Researcher: The target is the AB hydrolase-1 domain of Caenorhabditis elegans epoxide hydrolase 2: VLLMVHGFPEFWYSWRFQLEHFKHTHRCIAIDMRGYNTTDRPSGISDYNLTHLVEDIRQFIEILELKRVTLAAHDWGAIVCWRVAMLHSNLIDRLVICNVPHPFAFFEVYNMSKEQRNKSWYIYLFQSQYIPEIAMRSNKMKMLEAMFRGSKAGIRNSENFTDEDMLAWKHVFSQPGGTTGPLNYYRDLFNAPAIPRKLQIVQPKVLILWGDEDAFLDKKGAELSVQFCRDCRVQMIRGASHWVQQ

The starting design is a 67-residue minibinder: DDDDDLDNRFLEENIKSLFPGVFDIDINRDGGRVRVRFRLRTDEGVFLIIIYKDPNRVRIRVREIER

Folding the sequences together gives this model.
Amino acid sequence: VLLMVHGFPEFWYSWRFQLEHFKHTHRCIAIDMRGYNTTDRPSGISDYNLTHLVEDIRQFIEILELKRVTLAAHDWGAIVCWRVAMLHSNLIDRLVICNVPHPFAFFEVYNMSKEQRNKSWYIYLFQSQYIPEIAMRSNKMKMLEAMFRGSKAGIRNSENFTDEDMLAWKHVFSQPGGTTGPLNYYRDLFNAPAIPRKLQIVQPKVLILWGDEDAFLDKKGAELSVQFCRDCRVQMIRGASHWVQQ
Amino acid sequence: DDDDDLDNRFLEENIKSLFPGVFDIDINRDGGRVRVRFRLRTDEGVFLIIIYKDPNRVRIRVREIER
């Protein structure tokens, strides 16, 4: 089973190319995370704590009796799934991580890299109530266009993200309450529980895929993550942005 | 000195590229403290946003300037 977990601001459709490619060789599942698309949107910021997000993935695997899955994750999905692999390694056969470092590697990068600190400024804005939601909805959701199609952050192969894809994103995120849940991930990020030191090393095999032109995350985090994995390979994707699966 | 100018230039470009409607960006750095101030034009009005980043905490002030 290939279980695919999207990030911010995405939904299951971010995995459309992987679903098409792997459907002949794997049972493929791409989910909508808590607060996204048609999945439940609890109203409290604390409802988006990493404890809850990790538990959502654990329960999904166990309730559907998926056994040991290949877990693929991008962005916020990767933040969650690094922790799933550390805390529930028995559920995971292989881990594929896109463009997010192991949490301890991120801590190292943030402290050593001015580049990472500059790329992280938006996280502080997202702590504000109401303004991030207003910004995302304003001007016919032009912020989403800047993220996926803009020159700095956007998808490098523009043919992979069509006008219809952009309309689908705008539809999903324009629903009532459609932006608040996703933003609450960031608002509760700093309340994440500590990881016990005995569990910091990821036991499943890990493949890290990283677009070297990522506007949000310093590529130094990819190699620094290897020290926190029992068995890890890093593959840089030259010329790719943050949106490497698309 | 050069490092501060470079950081401010990158930060300003990042803000402009990701947030349509931003204008009047002012970034001030003092001893590890950063103040980022900008105006944001939205469908619900123009807001003044000030982000204070200290080594240990972040504070955000928002004021509606125009509706």
């Amino acid at each position: 089973v290939l279980l695919m977990v999207h990030g911010f601001p995405e939904f299951w459709y971010s995995w459309r190319f992987q679903l098409e490619h792997f459907k002949h060789t794997h049972r493929c599942i791409a989910i909508d995370m808590r607060g996204y698309n048609t999945t439940d949107r609890p109203s409290g910021i604390s409802d988006y704590n990493l404890t809850h997000l990790v538990e959502d993935i654990r329960q999904f695997i166990e309730i559907l009796e998926l056994k040991r899955v290949t877990l693929a994750a991008h962005d916020w999905g990767a933040i969650v799934c690094w922790r799933v692999a550390m805390l529930h390694s028995n559920l995971i056969d292989r881990l594929v991580i896109c463009n997010v470092p192991h949490p301890f590697a991120f801590f190292e990068v943030y402290n050593m890299s001015k580049e990472q600190r500059n790329k992280s400024w938006y996280i502080y804005l997202f702590q504000s109530q109401y303004i991030p939601e207003i910004a995302m909805r304003s001007n016919k959701m032009k912020m989403l266009e800047a993220m996926f199609r803009g020159s700095k952050a956007g998808i490098r192969n523009s043919e992979n993200f069509t006008d219809e894809d952009m309309l689908a994103w705008k539809h999903v995120f324009s629903q009532p309450g459609g932006t608040t849940g996703p933003l609450n991930y960031y608002r509760d990020l700093f309340n994440a529980p500590a990881i016990p030191r005995k569990l910091q090393i990821v036991q499943p095999k890990v493949l890290i895929l990283w677009g070297d032109e990522d506007a949000f995350l310093d590529k130094k985090g990819a190699e620094l993550s290897v020290q926190f994995c029992r068995d890890c390979r890093v593959q840089m994707i030259r010329g790719a942005s943050h949106w490497v699966q698309q | 000195d050069d490092d501060d100018d470079l950081d401010n230039r990158f930060l300003e470009e990042n803000i402009k590229s990701l947030f349509p409607g931003v204008f009047d960006i002012d970034i001030n750095r003092d001893g590890g403290r950063v103040r980022v101030r900008f105006r944001l034009r939205t469908d619900e009005g123009v807001f003044l946003i000030i982000i204070y980043k200290d080594p240990n905490r972040v504070r955000i002030r928002v004021r509606e300037i125009e509706r």

Where do they meet?

Modeller: The structures and binding effects here are all predictions, so experiments could show something different. The target offers a hydrophobic surface including W121, Y124, L125, I131 and M143, bordered by polar residues such as K114, N118, R137 and K152. The binder covers it with a helix, loops and strands. Residues numbered above 100 are the target's; the rest are the binder's. Each round is compared with the baseline, the best design so far.

Researcher: Is P20T+L40F+E44K worth pursuing for binding?

Modeller: No, it is predicted to bind worse. In the baseline's loops, P20 rests against target K142, M143 and A146, and E44 forms a salt bridge with R137. L40, on strand 2, grazes I131 and A135. Lysine may repel R137, but the variant cannot be placed reliably, so the cause stays open.

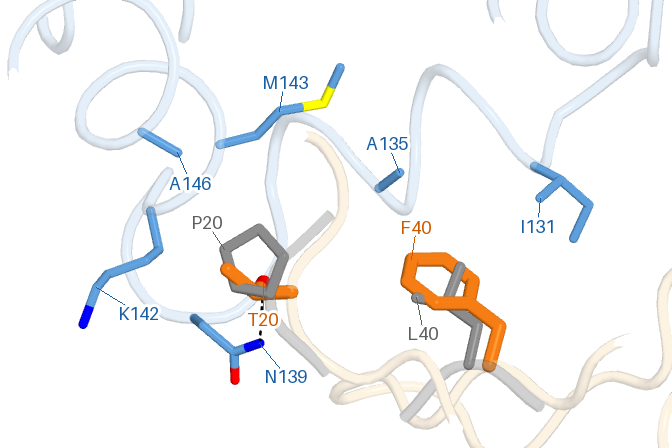
P20T and L40F near target I131, A135, K142 and M143, with old side chains gray, new ones orange and target residues blue. These views use one predicted model apiece and draw its polar contacts as dashes; the text counts only contacts that most of the models share.

Researcher: Say what S17D+L18M does to the interaction.

Modeller: Nothing notable; the predicted interaction holds, and the baseline stays. On the helix, aspartate turns the contact with target K152 into a salt bridge, while methionine reaches Y122 and M143 as well as F216. Losing the bridge from E44 to R137 and I51's contact with L125 may offset this.

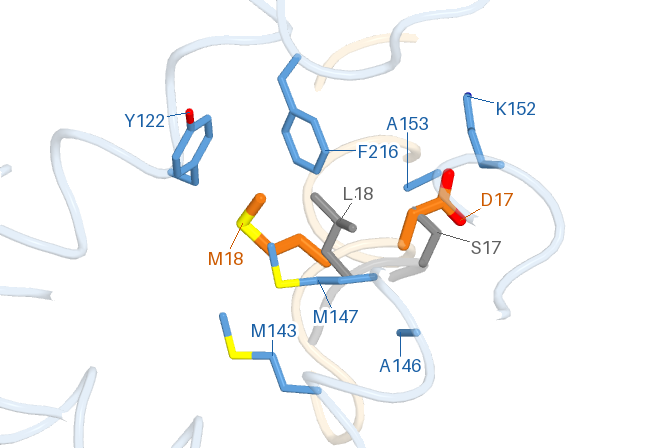
S17D and L18M beside target Y122, M143, K152 and F216.

Researcher: Would S17N bind less well than the baseline?

Modeller: No, it is expected to bind about as well, and it is not kept. Asparagine lies against target K152 as serine does, suggesting that either small polar side chain serves.

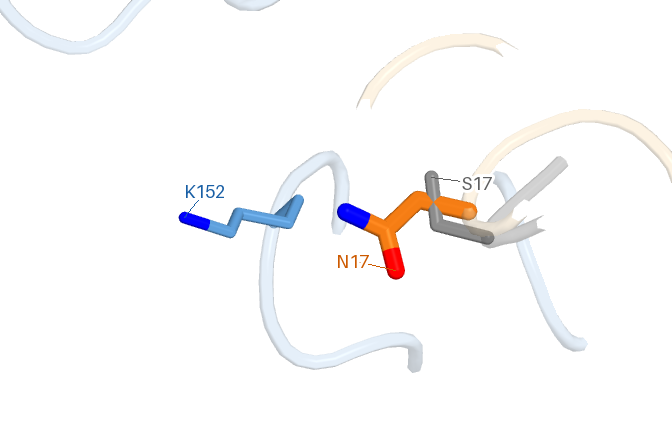
S17N beside target K152.

Researcher: Does L18I+F47Y still hold onto the target as well as before?

Modeller: Yes, and even better in the prediction, so it becomes the baseline. I18 keeps target F216 and adds Y122. On strand 3, Y47 covers I131 and I134 as phenylalanine does, and binder F38 now meets L125. Hydrophobic fit may improve, but neither substitution can take the credit alone.

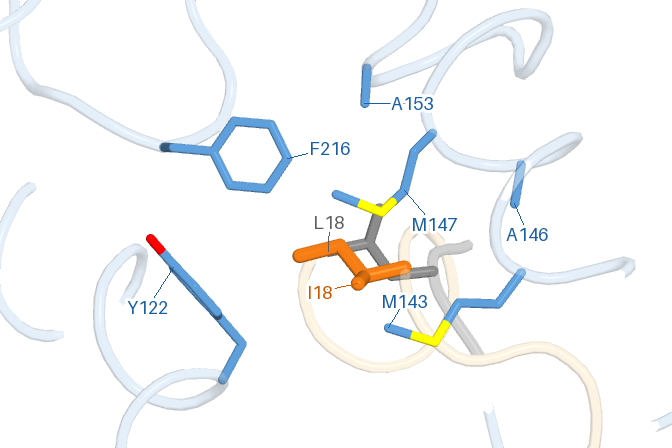
L18I among target Y122, M143 and F216.

Researcher: After V34Y+D43Q, does binding go down?

Modeller: Yes, predicted binding drops sharply, with no dependable bound structure. In the baseline, V34 on strand 2 touches target W121, while loop residue D43 hydrogen-bonds with S138 and the backbone of N139. Tyrosine could crowd the tryptophan, or the longer, uncharged glutamine could upset the loop's bonds.

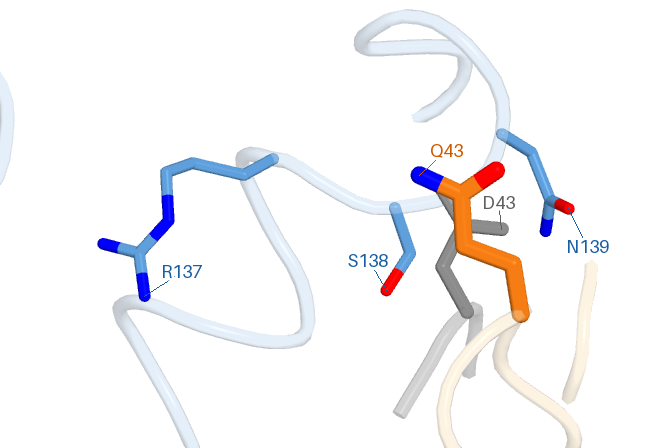
D43Q beside target R137, S138 and N139.

Researcher: Rate F10L+N14Q+R57V as a change to binding.

Modeller: Harmful, most likely, though the prediction leaves some doubt. On the helix, F10 lies across target E115, N118 and K119, whereas leucine finds no lasting contact. N14 only skims the target, while Q14 engages K119 and bonds to the backbone of A215. Position 57, on strand 4, has no steady contact either way. Losing the ring's packing may outweigh what glutamine adds.

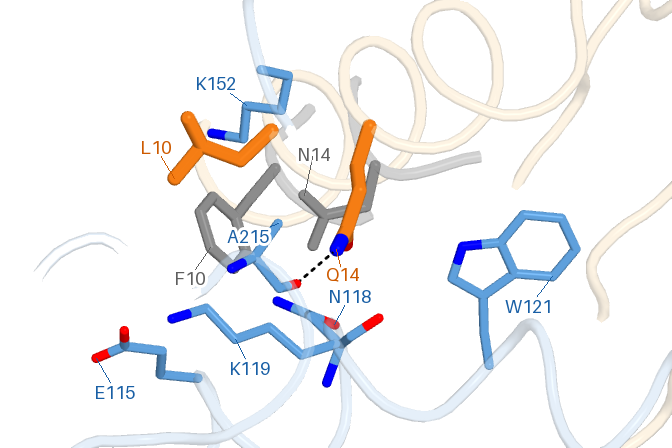
F10L and N14Q near target E115, N118, K119 and A215.

Researcher: Is F10E+I15L+I60V worth pursuing?

Modeller: Yes, it is predicted to bind better, and all three carry forward. E10 trades the ring's broad contact for a hydrogen bond and packing with target N118. On the helix, L15 reaches W121, which I15 does not steadily touch in the baseline. V60, on strand 4, keeps S128 but leaves Q127. Binder D7 also bonds to N118, so better pairing with that amide may contribute, though no substitution is isolated.

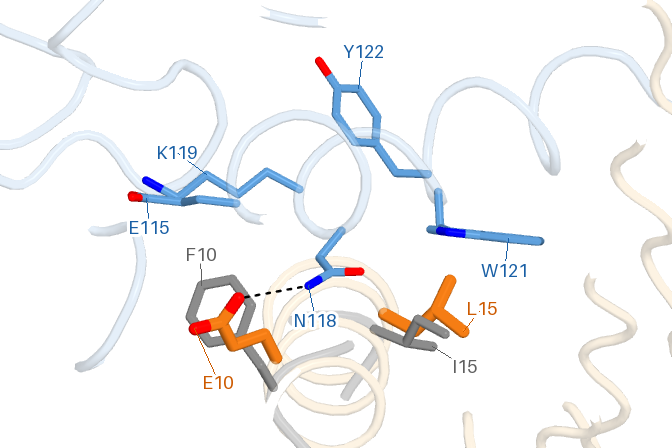
F10E and I15L near target E115, N118, K119 and W121.

Researcher: What does D3E+S17D+I18L do to the interaction?

Modeller: Nothing notable in the prediction, so the baseline stands. E3, early in the helix, preserves the salt bridge to target K114, and D17 stays against K152. L18 adds M143 and M147 to Y122 and F216, while D7 loses its bond to N118. Broader contact at position 18 brings no evident net benefit.

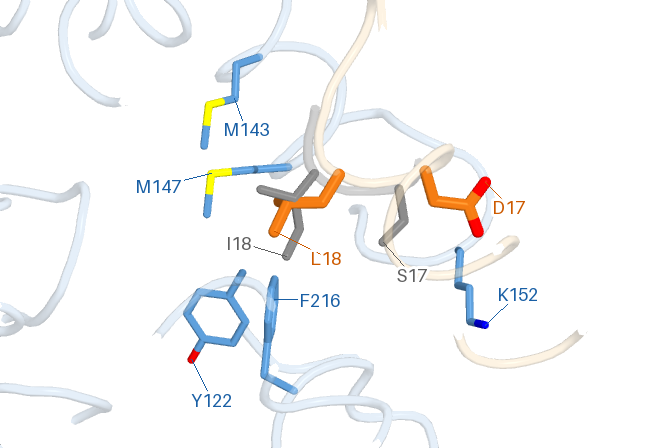
S17D and I18L beside target Y122, M143, M147, K152 and F216.

Researcher: Would I18S+F19I bind less well than the baseline?

Modeller: No, it is expected to bind about as well, though it is not adopted. Serine only brushes target Y122 and F216, where isoleucine packs. In the adjoining loop, I19 retains L125 and M143 but gives up Y122 and F126. New contacts from L11 and N14 to N118 might compensate, but the contacts do not really explain this tolerance.

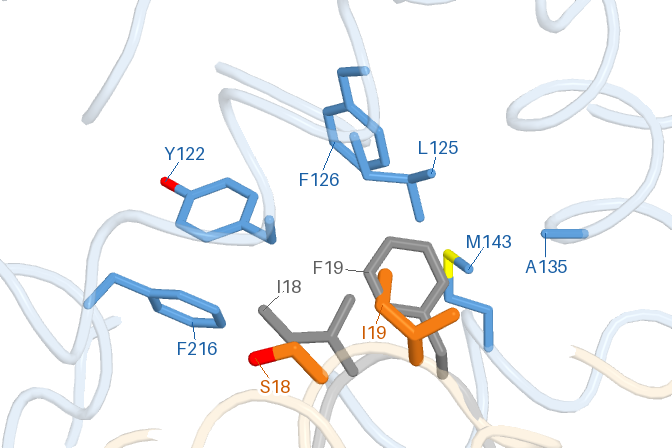
I18S and F19I among target Y122, L125, F126, M143 and F216.

Researcher: Does L11N+R29H+K53F hold on as well as before?

Modeller: No, it is predicted to hold on far less well, and its placement is uncertain. In the baseline, helix residue L11 touches target W121, K53 on strand 3 lies along W121 and Y124, and R29 on strand 1 skims N118. A polar asparagine or a rigid phenylalanine could each disturb the packing around W121.

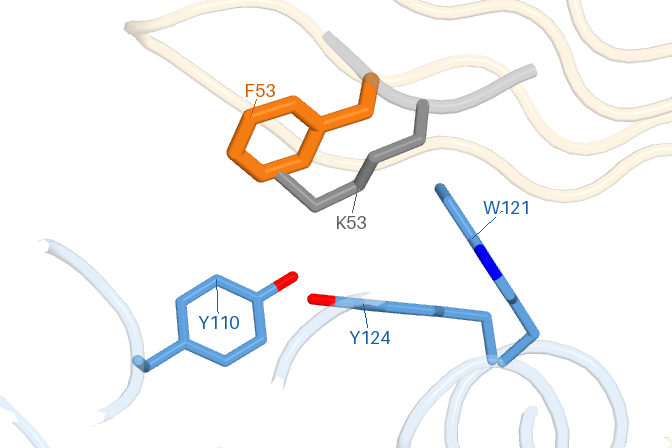
K53F near target Y110, W121 and Y124.

Researcher: After E10N+I51V, does binding fall?

Modeller: Yes, computed binding goes down. The shorter N10 loses the hydrogen bond to target N118. On strand 3, I51 spans W121, Y124 and L125, while valine, a carbon smaller, reaches only W121. Either loss of reach could matter, as could D7 leaving N118 and L15 leaving W121.

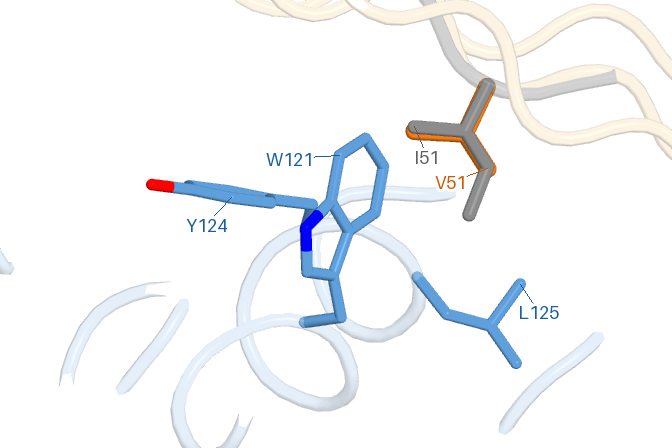
I51V beside target W121, Y124 and L125.

Researcher: Rate F38I+Y47F+N56R for binding.

Modeller: Harmful, according to the prediction. I38, on strand 2, still meets target L125, F47 touches I134 as well as I131, and loop position 56 has no steady contact before or after. These local contacts do not explain the decline, although D7 loses packing on K114 and its hold on N118.

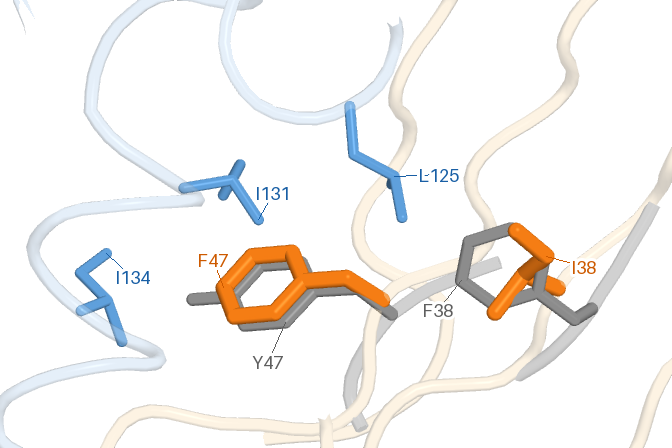
F38I and Y47F near target L125, I131 and I134.

Researcher: Is D3W+N14Q+D43H worth pursuing?

Modeller: No, it is predicted to bind far worse, with no trustworthy arrangement on the target. In the baseline, D3 pairs with target K114, N14 bonds to the backbone of K119, and D43 ties its loop to S138 and N139. Each replacement is larger, and both aspartate charges go, so any of these polar links might fail.

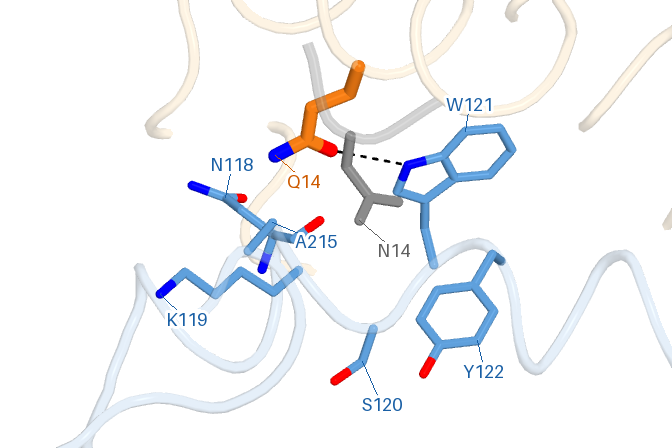
N14Q among target N118, K119, W121 and Y122.

Researcher: Say what L11V does to the interaction.

Modeller: It tightens the predicted interaction and joins the baseline. Valine keeps target W121 and adds N118, and binder N14 gains a hydrogen bond to the backbone of W121, although D7 loses packing on K114. This substitution stands alone, so it earns the credit. A shorter side chain that is still hydrophobic may let the helix settle closer.

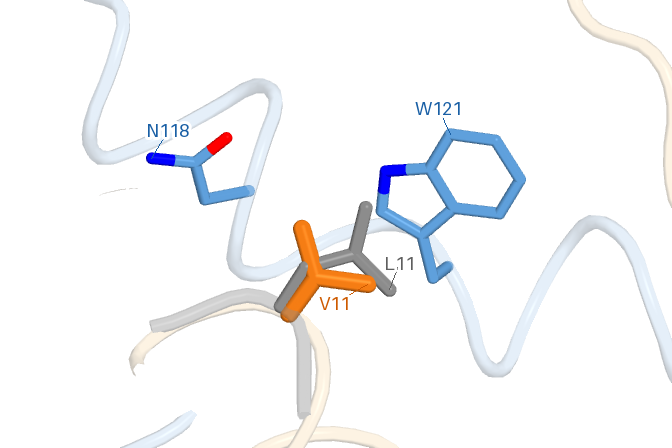
L11V beside target N118 and W121.

Researcher: Would Y47F bind less well than the baseline?

Modeller: No, about as well in the prediction, and tyrosine stays. Both rings rest on target I131, so the hydroxyl appears dispensable. That hints at L18I as the helpful half of L18I+F47Y, but the level results with leucine and serine at position 18 leave this unsettled.

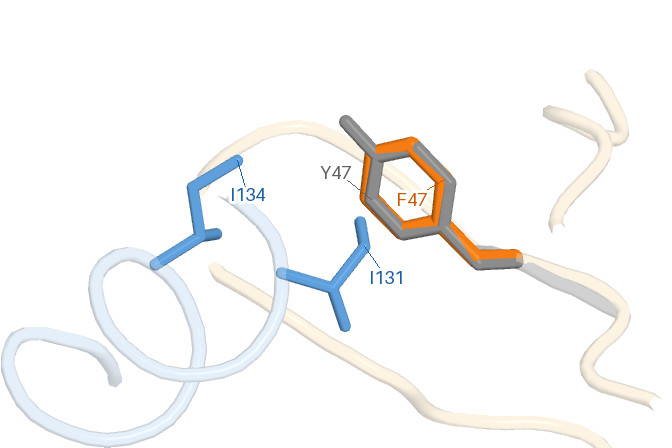
Y47F beside target I131 and I134.

Researcher: Does F38I+V62T still hold onto the target as well?

Modeller: No, its modelled hold is weaker. I38 loses phenylalanine's contact with target L125. T62, on strand 4, still touches I131 but brings a hydroxyl to a nonpolar neighbour. D7 also loses its links to K114 and N118. Both variants containing F38I fare worse, which suggests the ring matters without isolating it.

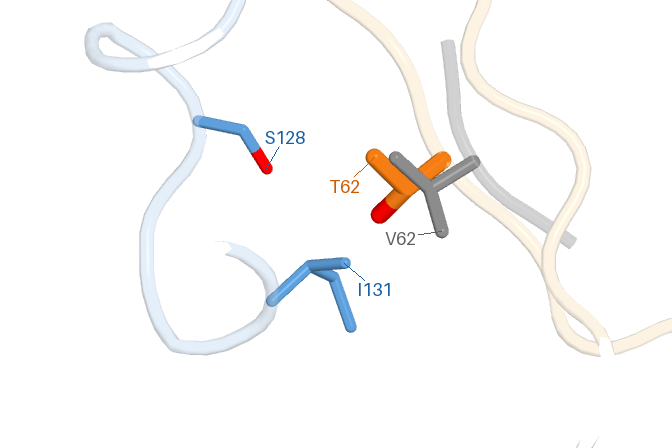
V62T near target S128 and I131.

Researcher: After V60Y, does binding go down?

Modeller: Yes, predicted binding declines. Valine simply touches target S128, whereas tyrosine also packs against Q127 and hydrogen-bonds to the backbone of Q127 and Q129. Elsewhere, I18 loses M143, and D3 replaces D7 as the partner of K114. The large ring may shift the binder, costing more than its new bonds return.

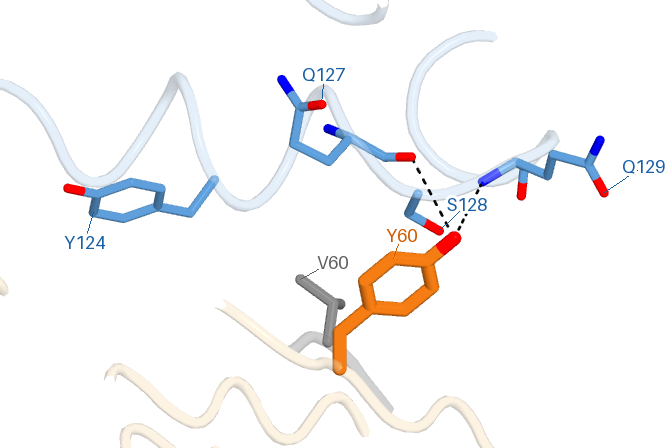
V60Y beside target Y124, Q127, S128 and Q129.

Researcher: Rate E10L+V34Y+E44W as a change to binding.

Modeller: Very harmful, by the prediction. L10 touches target N118 but cannot make glutamate's hydrogen bond. W44 lies against I134, R137 and S138 without the salt bridge, and Y34 remains on W121. D7 also lets go of K114 and N118. Added bulk seems a poor replacement for these polar pairings, though the individual effects cannot be separated.

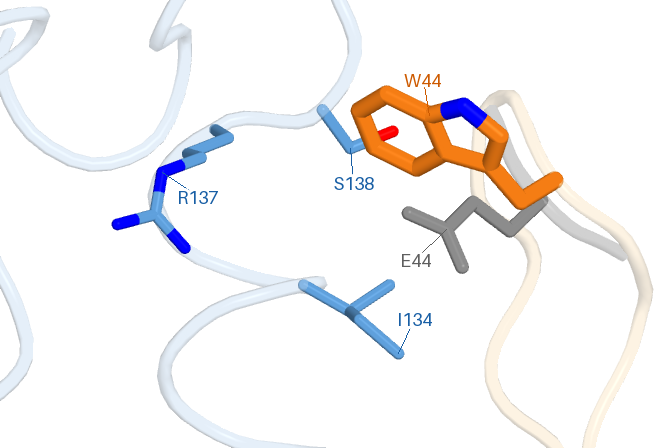
E44W beside target I134, R137 and S138.

Researcher: Which design comes out best overall?

Modeller: The one carrying F10E+L11V+I15L+L18I+F47Y+I60V. It is predicted to bind far better than the start, with moderate confidence in its modelled interface. Its sequence is: DDDDDLDNREVEENLKSIFPGVFDIDINRDGGRVRVRFRLRTDEGVYLIIIYKDPNRVRVRVREIER

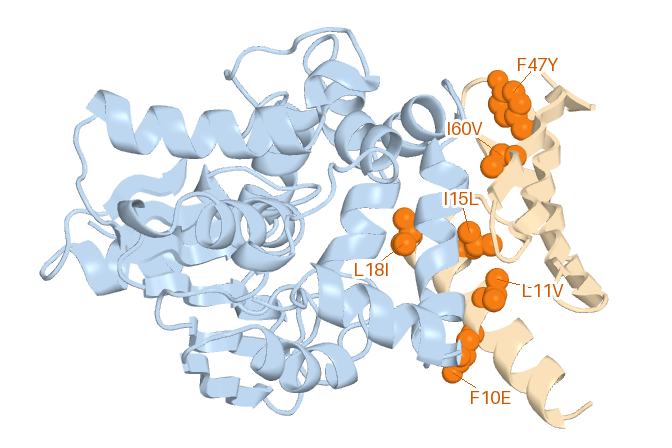
The whole final complex, with the target pale blue, the binder pale orange and side chains that differ from the start as orange spheres.

Researcher: What does this target want from a binder?

Modeller: The predictions favor a closely fitted hydrophobic centre. Binder V11, L15, V34, V36, I51 and the long side chain of K53 surround target W121, with the clearest evidence for compact valine at position 11. F38, I49 and I51 cover L125, while V62 and an aromatic ring at 47, either tyrosine or phenylalanine, cover I131.

Around that centre they favor matched polar groups: acidic D7 and E10 toward target K114 and N118, N14 bonding to the backbone around W121, D43 at S138 and N139, and E44 opposite R137. Positions 17 to 19 appear more forgiving, accepting small polar residues at 17 and smaller side chains at 18 and 19.

They disfavor tyrosine at 60, despite its extra hydrogen bonds. From combined substitutions, and so less certainly, they also disfavor removing the acids at 43 and 44, lengthening N14, placing rings at 34 or 53, shrinking F38 or I51, and making 11 or 62 polar.